Substitutions in a minibinder against a DUF669 domain-containing protein

The surface this binder covers on its target, a DUF669 domain-containing protein, is a patch of strands and polar loops with a short, partly hydrophobic helix beside it. The binder is a helical protein of 94 residues. Every structure and outcome here is computed, and none has been confirmed by experiment.

Target sequence: MSFFKMDEVEEVKGFSLIEVGNYEAVVLNAVEGLTQNNKAKLTVDFEIRSDVPQDHQGQKVQYTTFTFEHPIARGIAKSFFLACGMPENYSPQSPAQMAKDVFNKHLNVYITHDKKDDGRVFPKVSSYSASKVNPPMQTSAPVTVGDDDLPF

Starting binder: SNVKFSKKDVEALRRFIKLGEAYLNGKADLQDVLEAFDDAYSALKGNKEAEASRSEPVYDFLKEAYGRDSTRRRLRRALRKFIRILRKFVAASQ

Backbone model:
Amino acid sequence: MSFFKMDEVEEVKGFSLIEVGNYEAVVLNAVEGLTQNNKAKLTVDFEIRSDVPQDHQGQKVQYTTFTFEHPIARGIAKSFFLACGMPENYSPQSPAQMAKDVFNKHLNVYITHDKKDDGRVFPKVSSYSASKVNPPMQTSAPVTVGDDDLPF
Amino acid sequence: SNVKFSKKDVEALRRFIKLGEAYLNGKADLQDVLEAFDDAYSALKGNKEAEASRSEPVYDFLKEAYGRDSTRRRLRRALRKFIRILRKFVAASQ
């Protein structure tokens, strides 16, 4: 009788490092803020969706910060807003409006690693695209009926 | 050249240098460096000779910091080059 059969067990290597790749994610939290010199910023936390078959369900990438002074930084933020479903002409009135608009939005994120000199490794989002697995909008199907679909 | 910054702008450059060096030593996160960059860039943008948006070191740093295909080595190299330039601006403003 064996207490532990390792060949029947999947290895867990370190706690929860999200592997490099694309994931379906949700904006779990979005908070407006100011830099030390009172320039606008937006800080976002992502969660890997548990309702999509993928690795690392429920894991988080926290503290992704968008800033707006440099054209490249604005371009990265634009990519994020487009991925969240905002239109090309999106023009929020304030950083608070940005936070409200992106909260709970679904998107696809490309996650890579930020490796520190002391060997610690952290996930980061390196690019954004639209969700590929958003469910269709609820519609009246021609052949699917519920009680509410009856004529009358 | 005669590069002049306000006291507030010099402090923004110094904060970036300090955080950039802390990141290179494993003591700060890249996100902290990028937040400090925004204030430093605002300072540089107001000075024609230091305009950060056209500076190769600034572009190289941001490309590696945001890039999908960046490597740790390229990011660190770009950051060190940019810090060296900023130190020259801070020294010239003393």
């Amino acid at each position: 009788m064996s207490f532990f059969k390792m060949d029947e067990v999947e290895e867990v290597k370190g706690f929860s490092l999200i592997e490099v790749g694309n994931y379906e994610a949700v904006v779990l939290n979005a908070v407006e803020g100011l830099t030390q010199n009172n320039k606008a910023k937006l800080t976002v936390d992502f969660e890997i969706r548990s309702d999509v078959p993928q690795d690392h369900q429920g894991q988080k990438v926290q503290y992704t910060t968008f800033t707006f002074e440099h054209p490249i930084a604005r371009g990265i933020a634009k990519s994020f807003f487009l991925a969240c479903g905002m239109p090309e002409n999106y023009s929020p009135q304030s950083p608070a409006q940005m936070a409200k608009d992106v909260f709970n939005k679904h998107l696809n994120v490309y996650i890579t690693h930020d490796k520190k000199d002391d060997g610690r490794v952290f996930p980061k989002v390196s690019s954004y695209s639209a969700s590929k697995v958003n469910p269709p909008m609820q519609t009246s199907a021609p052949v699917t009926v519920g009680d509410d679909d009856l004529p009358f | 050249s005669n590069v002049k910054f306000s006291k507030k702008d010099v402090e923004a450059l110094r904060r970036f240098i300090k955080l950039g060096e802390a990141y290179l030593n494993g003591k700060a996160d890249l996100q902290d460096v990028l937040e400090a960059f925004d204030d430093a860039y605002s300072a540089l943008k107001g000075n024609k000779e230091a305009e950060a948006s056209r500076s190769e070191p600034v572009y190289d740093f941001l490309k590696e910091a945001y890039g999908r295909d960046s490597t740790r080595r390229r990011l660190r190299r770009a950051l060190r080059k940019f810090i060296r330039i900023l130190r020259k601006f801070v020294a010239a403003s003393q």

In the starting model, binder helix 2 lies across the target loops around Asn37 and Glu69. Helix 3 rests against the target's His70, Ile72, Ala73 and Ile76, while the end of helix 1, the loop after it and helix 4 meet the target stretch from Asp114 to Arg120. Each trial makes its substitutions in the incumbent, the best design so far, and is compared with it.

1. With D38E, the binder is predicted to bind the target more tightly. The original Asp38, in helix 2, packs against the target's Thr67 and Glu69 and hydrogen bonds to Thr67 and the Glu69 backbone, but sits close to Glu69's negative charge. Glu38 keeps these contacts and also reaches the backbone of Phe68 and His70. The extra methylene probably lets the carboxylate settle among the loop's backbone NH groups, outweighing the loss of a salt bridge from binder Lys45 to target Glu69. D38E is carried forward.

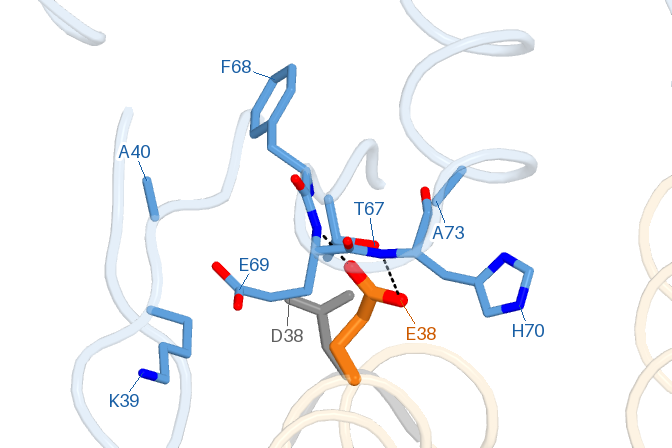
D38E beside target Thr67, Phe68, Glu69 and His70, with the old side chain in gray, the new one in orange and target residues in blue. Each close-up shows one of several predicted models, with close polar atoms joined by dashes; some don't hold up in repeat predictions, and the text doesn't count them.

2. A quick pass on E38F suggests that it hurts binding badly. The model can no longer place the binder with confidence, so there are no new contacts to read. A phenyl ring cannot accept the hydrogen bonds that Glu38 takes from the target's Thr67 and the loop backbone, and it is likely too bulky for this polar niche. Glu38 stays.

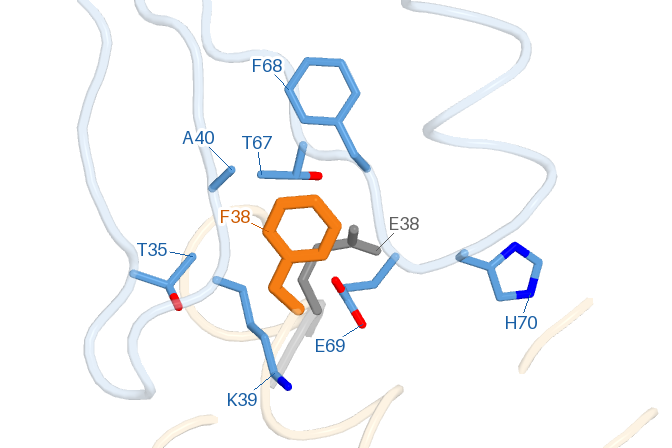
E38F laid onto the earlier design's pose, near target Thr67, Phe68, Glu69 and His70.

3. Introducing F5Y and R72H together increases the binder's predicted affinity. Position 5, in the opening loop, has no stable contact with the target as either residue. In helix 4, Arg72 packs on target Lys115, hydrogen bonds to its backbone and forms a salt bridge with Asp117, whereas His72 keeps only the packing. The contacts do not explain the gain, and this trial alone cannot assign it to either substitution. Both join the incumbent.

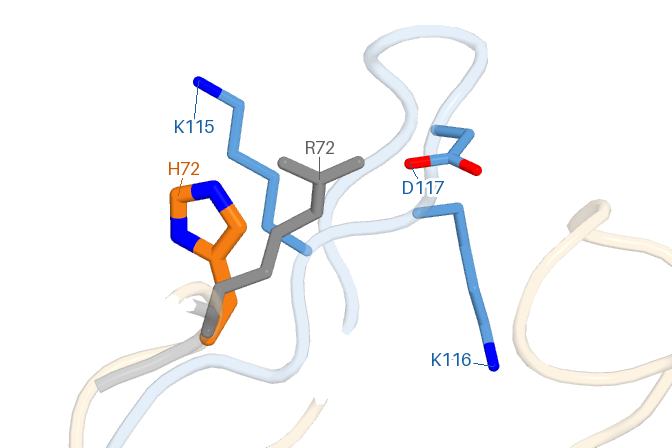
R72H with target Lys115, Lys116 and Asp117.

4. Modelled engagement of the target by the K8R variant stays about the same. Lys8, in helix 1, packs against the target's Asn37, and Arg8 does likewise. Both are long and positively charged, and the guanidinium group finds no additional partner, so the two seem interchangeable here. The incumbent keeps Lys8.

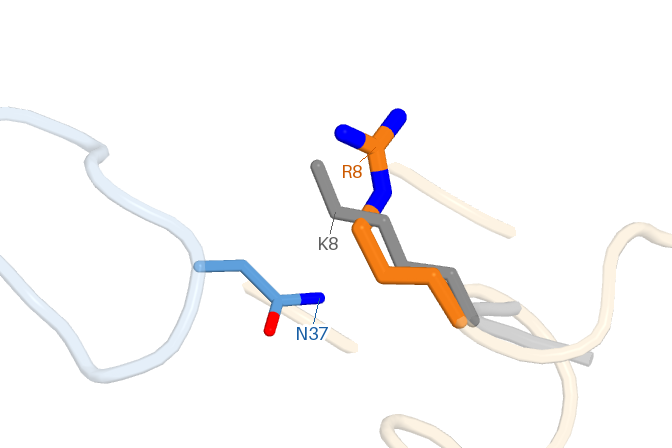
K8R next to target Asn37.

5. With H72R, the binder is expected to bind about as tightly as before. Arginine trades histidine's packing on target Lys115 for a hydrogen bond to that residue's backbone and a salt bridge with Asp117. Meanwhile, binder Tyr23 and Gly26 lose their hydrogen bonds to target Asp114 and Arg120, so gains and losses may cancel. Since this reversal retains Tyr5 at no clear cost, F5Y looks the likelier source of the gain in trial 3. His72 remains.

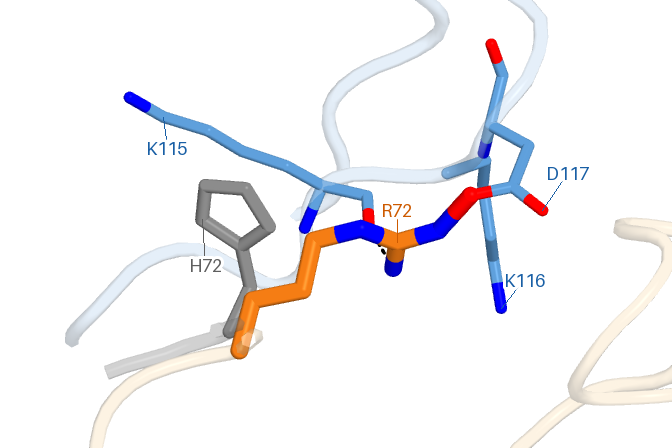
H72R with target Lys115, Lys116 and Asp117.

6. On a quick pass, Y59E is predicted to help binding. Tyr59, in helix 3, packs on the target's Ile72, and Glu59 still does, presumably through its methylene groups. The larger changes are elsewhere: binder Asp29 and Gln31 now pack on target Tyr63, and Asp32 hydrogen bonds to it. Binder Asp29 gives up its salt bridge with target Lys116, and Glu38 its bond to the His70 backbone. This suggests a small shift in how the binder sits, although its part in the gain is uncertain. Y59E is adopted.

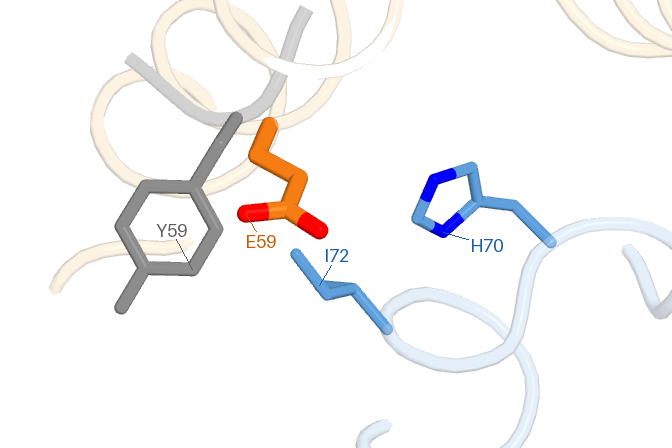
Y59E near target His70 and Ile72.

7. Introducing V58S leaves the computed affinity essentially unchanged. Val58, in helix 3, packs on the target's His70, while Ser58 hydrogen bonds to it. An imidazole offers both a flat face and polar nitrogens, which may be why either partner serves. In helix 2, Asp39 gains packing on target Thr35 and Ser42 loses its hydrogen bond to target Lys39. Val58 is retained.

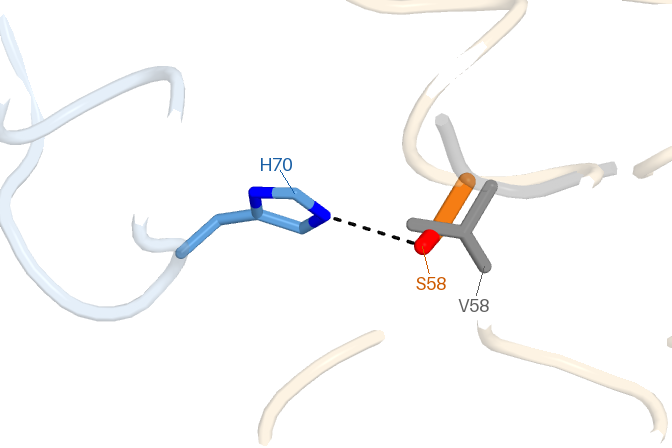
V58S beside target His70.

8. Predicted engagement wanes when H72R is tried on the present incumbent, which carries Glu59. Here His72 hydrogen bonds to the backbone of target Lys115 and packs on both Lys115 and Lys116. Arg72 adds the salt bridge with Asp117 but loses the Lys116 packing. Histidine seems to fit this loop better than it did in trial 5, so the same substitution now has more to lose. His72 stays.

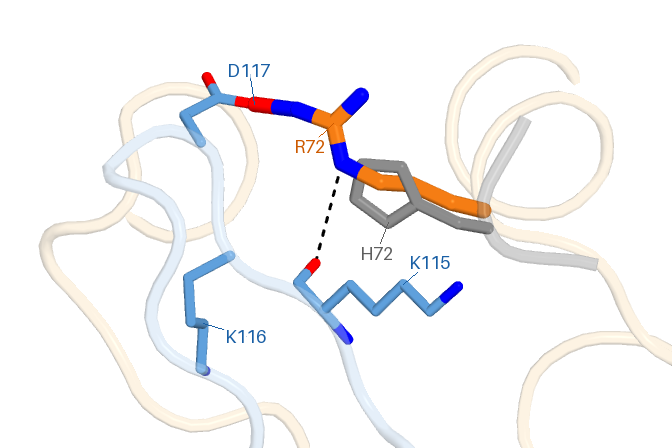
H72R in the Glu59 design, with target Lys115, Lys116 and Asp117.

9. With G26Y, the binder is predicted to bind far less tightly. Gly26, in the loop after helix 1, hydrogen bonds through its backbone to the target's Arg120. Tyr26 instead packs on target Lys115, Lys116 and Asp117 and makes a backbone hydrogen bond with Asp117. However, the backbone bonds from binder Ala28 to Lys116 and from Ala65 to Lys124 disappear, as does the packing of His72 on Lys115. The ring probably displaces the target loop, and the binder's turn may also need glycine's flexibility. Gly26 is kept.

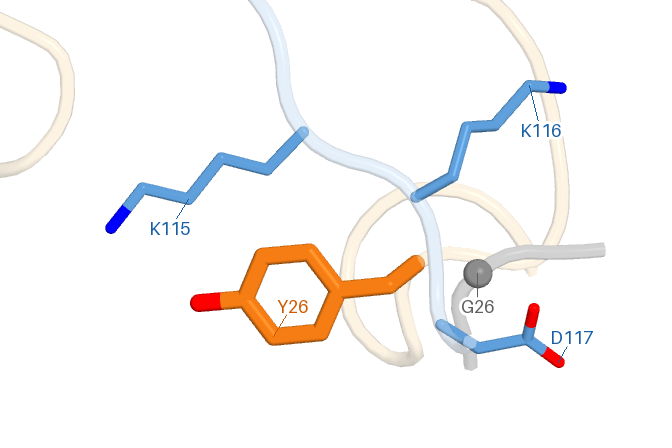
G26Y against target Lys115, Lys116 and Asp117.

10. A quick pass on L62M predicts weaker binding. Leu62, in helix 3, packs on the target's His70 and Ile72, and Met62 touches the same residues. Farther off, binder Asp29, Gln31 and Asp32 all let go of target Tyr63, and Asp29 returns to its salt bridge with Lys116. Branched leucine may hold the helix in place better than flexible methionine, though the local contacts show no difference. Leu62 remains.

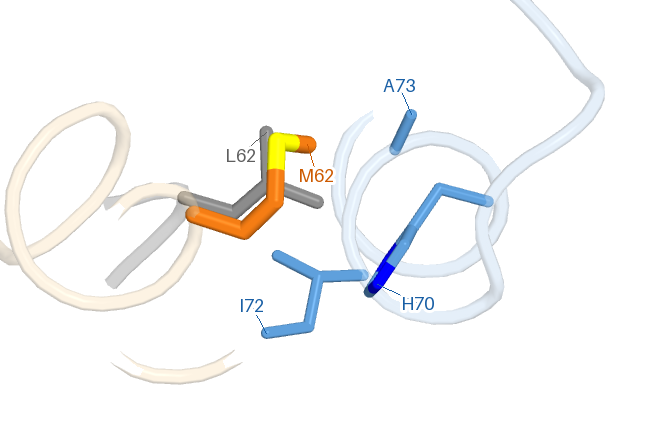
L62M with target His70, Ile72 and Ala73.

11. Introducing S42E sharply decreases the predicted affinity. Ser42, in helix 2, hydrogen bonds to the target's Lys39. Glu42 merely packs on that lysine and brings its negative charge close to target Glu69. Binder Glu38 regains its bond to the His70 backbone but loses packing on target Thr35 and Lys39, and Asp29 leaves Tyr63. Repulsion and crowding next to Glu38 are the likely causes. Ser42 stays.

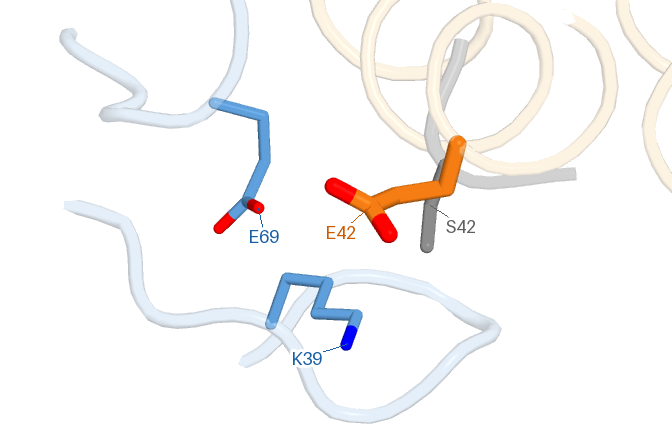
S42E near target Lys39 and Glu69.

12. Engagement by the E59Q variant weakens in the model. Glu59 packs on the target's Ile72, whereas Gln59 makes no lasting contact with the target. The two are nearly the same shape, and the original tyrosine also touched Ile72 yet fared worse than glutamate. That hints at a role for the negative charge, although no charged partner is seen on the target. The incumbent keeps Glu59.

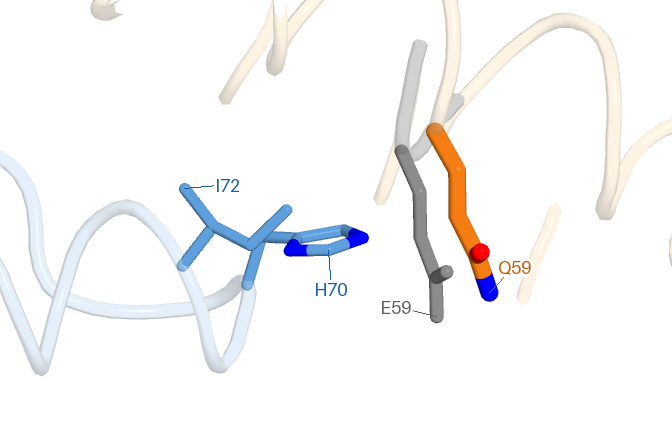
E59Q near target His70 and Ile72.

13. With D39K, the binder is expected to bind much less tightly. Asp39, in helix 2, hydrogen bonds to the target's Thr35 and to the backbone of Gln36 and Asn37, and it packs on Asn37. The lysine variant yields no reliable model of the complex. A short carboxylate suits a loop presenting hydrogen bond donors, whereas lysine is a donor itself and would bring positive charge toward the target's own Lys39 and Lys41. Asp39 is retained.

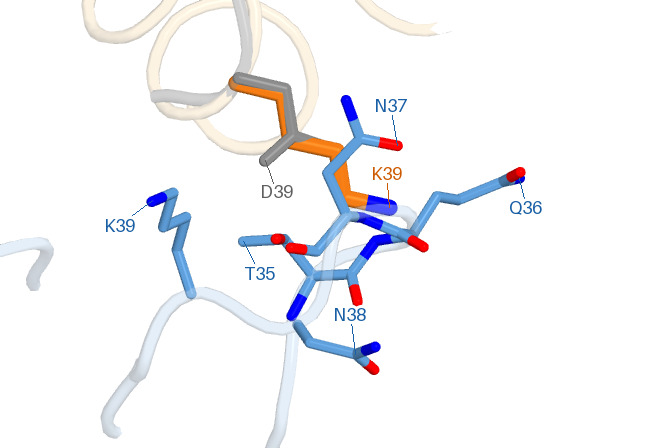
D39K laid onto the earlier design's pose, by target Thr35, Gln36, Asn37 and Lys39.

14. Taken together on a quick pass, Y41F and E64S are predicted to hurt binding. In helix 2, Phe41 packs on the target's Glu69 and His70 just as Tyr41 does. In helix 3, position 64 only grazes target Lys124 as either residue. Elsewhere, binder His72 loses its packing on target Lys116. These contacts say little about the decline, and neither substitution can be singled out. Both are dropped.

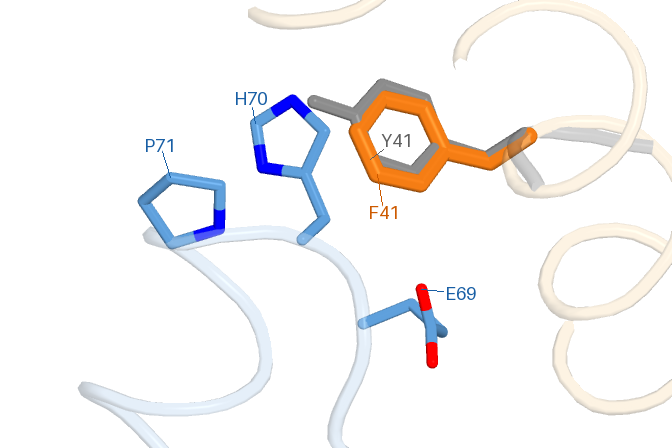
Y41F with target Glu69, His70 and Pro71.

15. Introducing S42D with H72R lowers the computed affinity. Asp42 replaces serine's hydrogen bond to target Lys39 with packing and a salt bridge, but, like Glu42, it sits near the negative charge of target Glu69. Arg72 again gains the Asp117 salt bridge and loses contact with Lys116. H72R alone is already unfavorable on this incumbent, so the decline cannot be pinned on Asp42, whose salt bridge nonetheless fails to rescue the pair. Neither is carried forward.

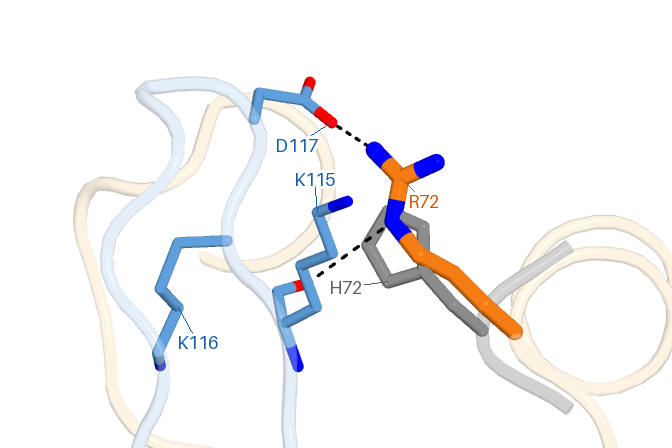
H72R, from the variant that also carries S42D, with target Lys115, Lys116 and Asp117.

16. Predicted engagement by the R54Y variant intensifies. Position 54, in helix 3, has no persistent target contact as arginine or tyrosine. Binder Lys8 loses its packing on target Asn37, Asp29 and Gln31 stop packing on Tyr63, and Asp29 comes near the like-charged Asp114. None of this explains an improvement, which may arise indirectly from the binder's own fold or charge. It does suggest that packing on Tyr63 is dispensable. R54Y joins the incumbent.

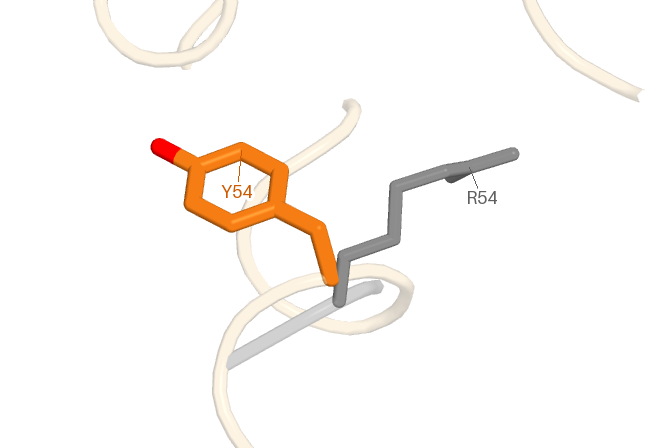
R54Y, with no target residue close enough to be drawn.

17. With L24K, the binder is predicted to bind about as tightly as the incumbent. Position 24, in helix 1, only brushes the target's Asp117 as either residue, so the new positive charge forms no salt bridge and is probably too peripheral to matter. Elsewhere, binder Ser42 gains packing on target Lys39 and Val58 loses it on His70. Leu24 stays.

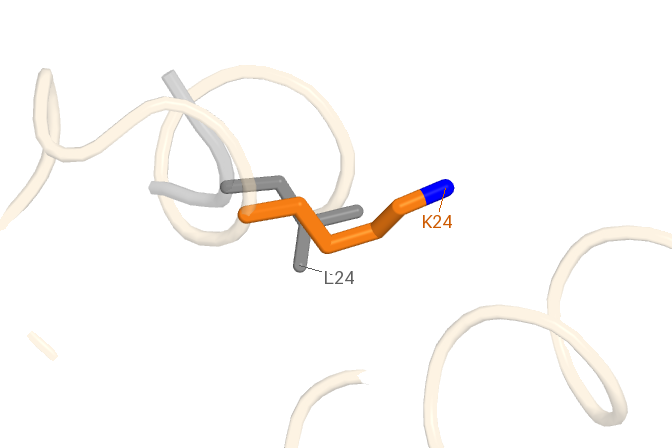
L24K, with no target residue near enough to be shown.

The best design overall comes from trial 16 and carries F5Y, D38E, R54Y, Y59E and R72H. It is predicted to bind far better than the starting binder, with a confidently modelled interface.

Final binder: SNVKYSKKDVEALRRFIKLGEAYLNGKADLQDVLEAFEDAYSALKGNKEAEASYSEPVEDFLKEAYGRDSTHRRLRRALRKFIRILRKFVAASQ

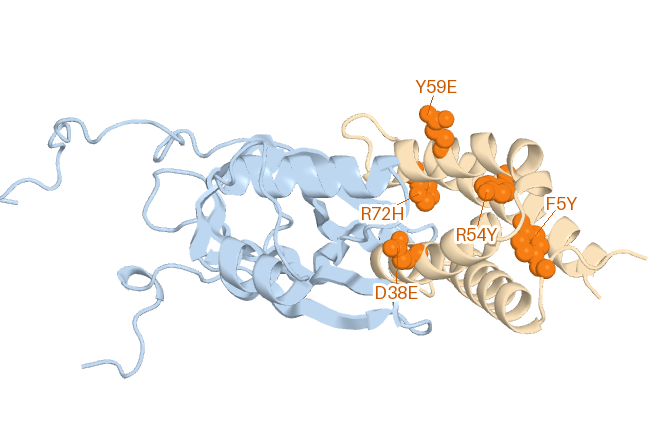
The final complex, with the target in pale blue, the binder in pale orange and the side chains that differ from the start as orange spheres.

For this target, the predictions favor an interface anchored by carboxylates on binder helix 2 that accept hydrogen bonds from loop backbone. Glu38 serves the target loop from Thr67 to Glu69, despite lying near Glu69's charge in the final model, and Asp39 serves Thr35 to Asn37. A small, neutral Ser42 suits the space between target Lys39 and Glu69. Binder Glu35 and Lys45 add salt bridges to target Lys41 and Glu69, though neither is varied here.

Against the target's His70 and adjoining helix, the models favor packing from binder Phe37, Tyr41, Leu62 and Tyr66, with leucine preferred to methionine at 62, glutamate preferred at 59, and valine or serine acceptable at 58. At the target's Lys115 to Arg120 stretch, they favor Gly26 and, once Glu59 is present, a compact His72. The tyrosines at binder positions 5 and 54 accompany predicted gains without steady target contact.

The predictions argue most strongly against an aromatic ring at binder position 38 or 26, lysine at 39 and glutamate at 42. They also caution against valuing a new salt bridge or extra packing without checking which existing contacts it displaces.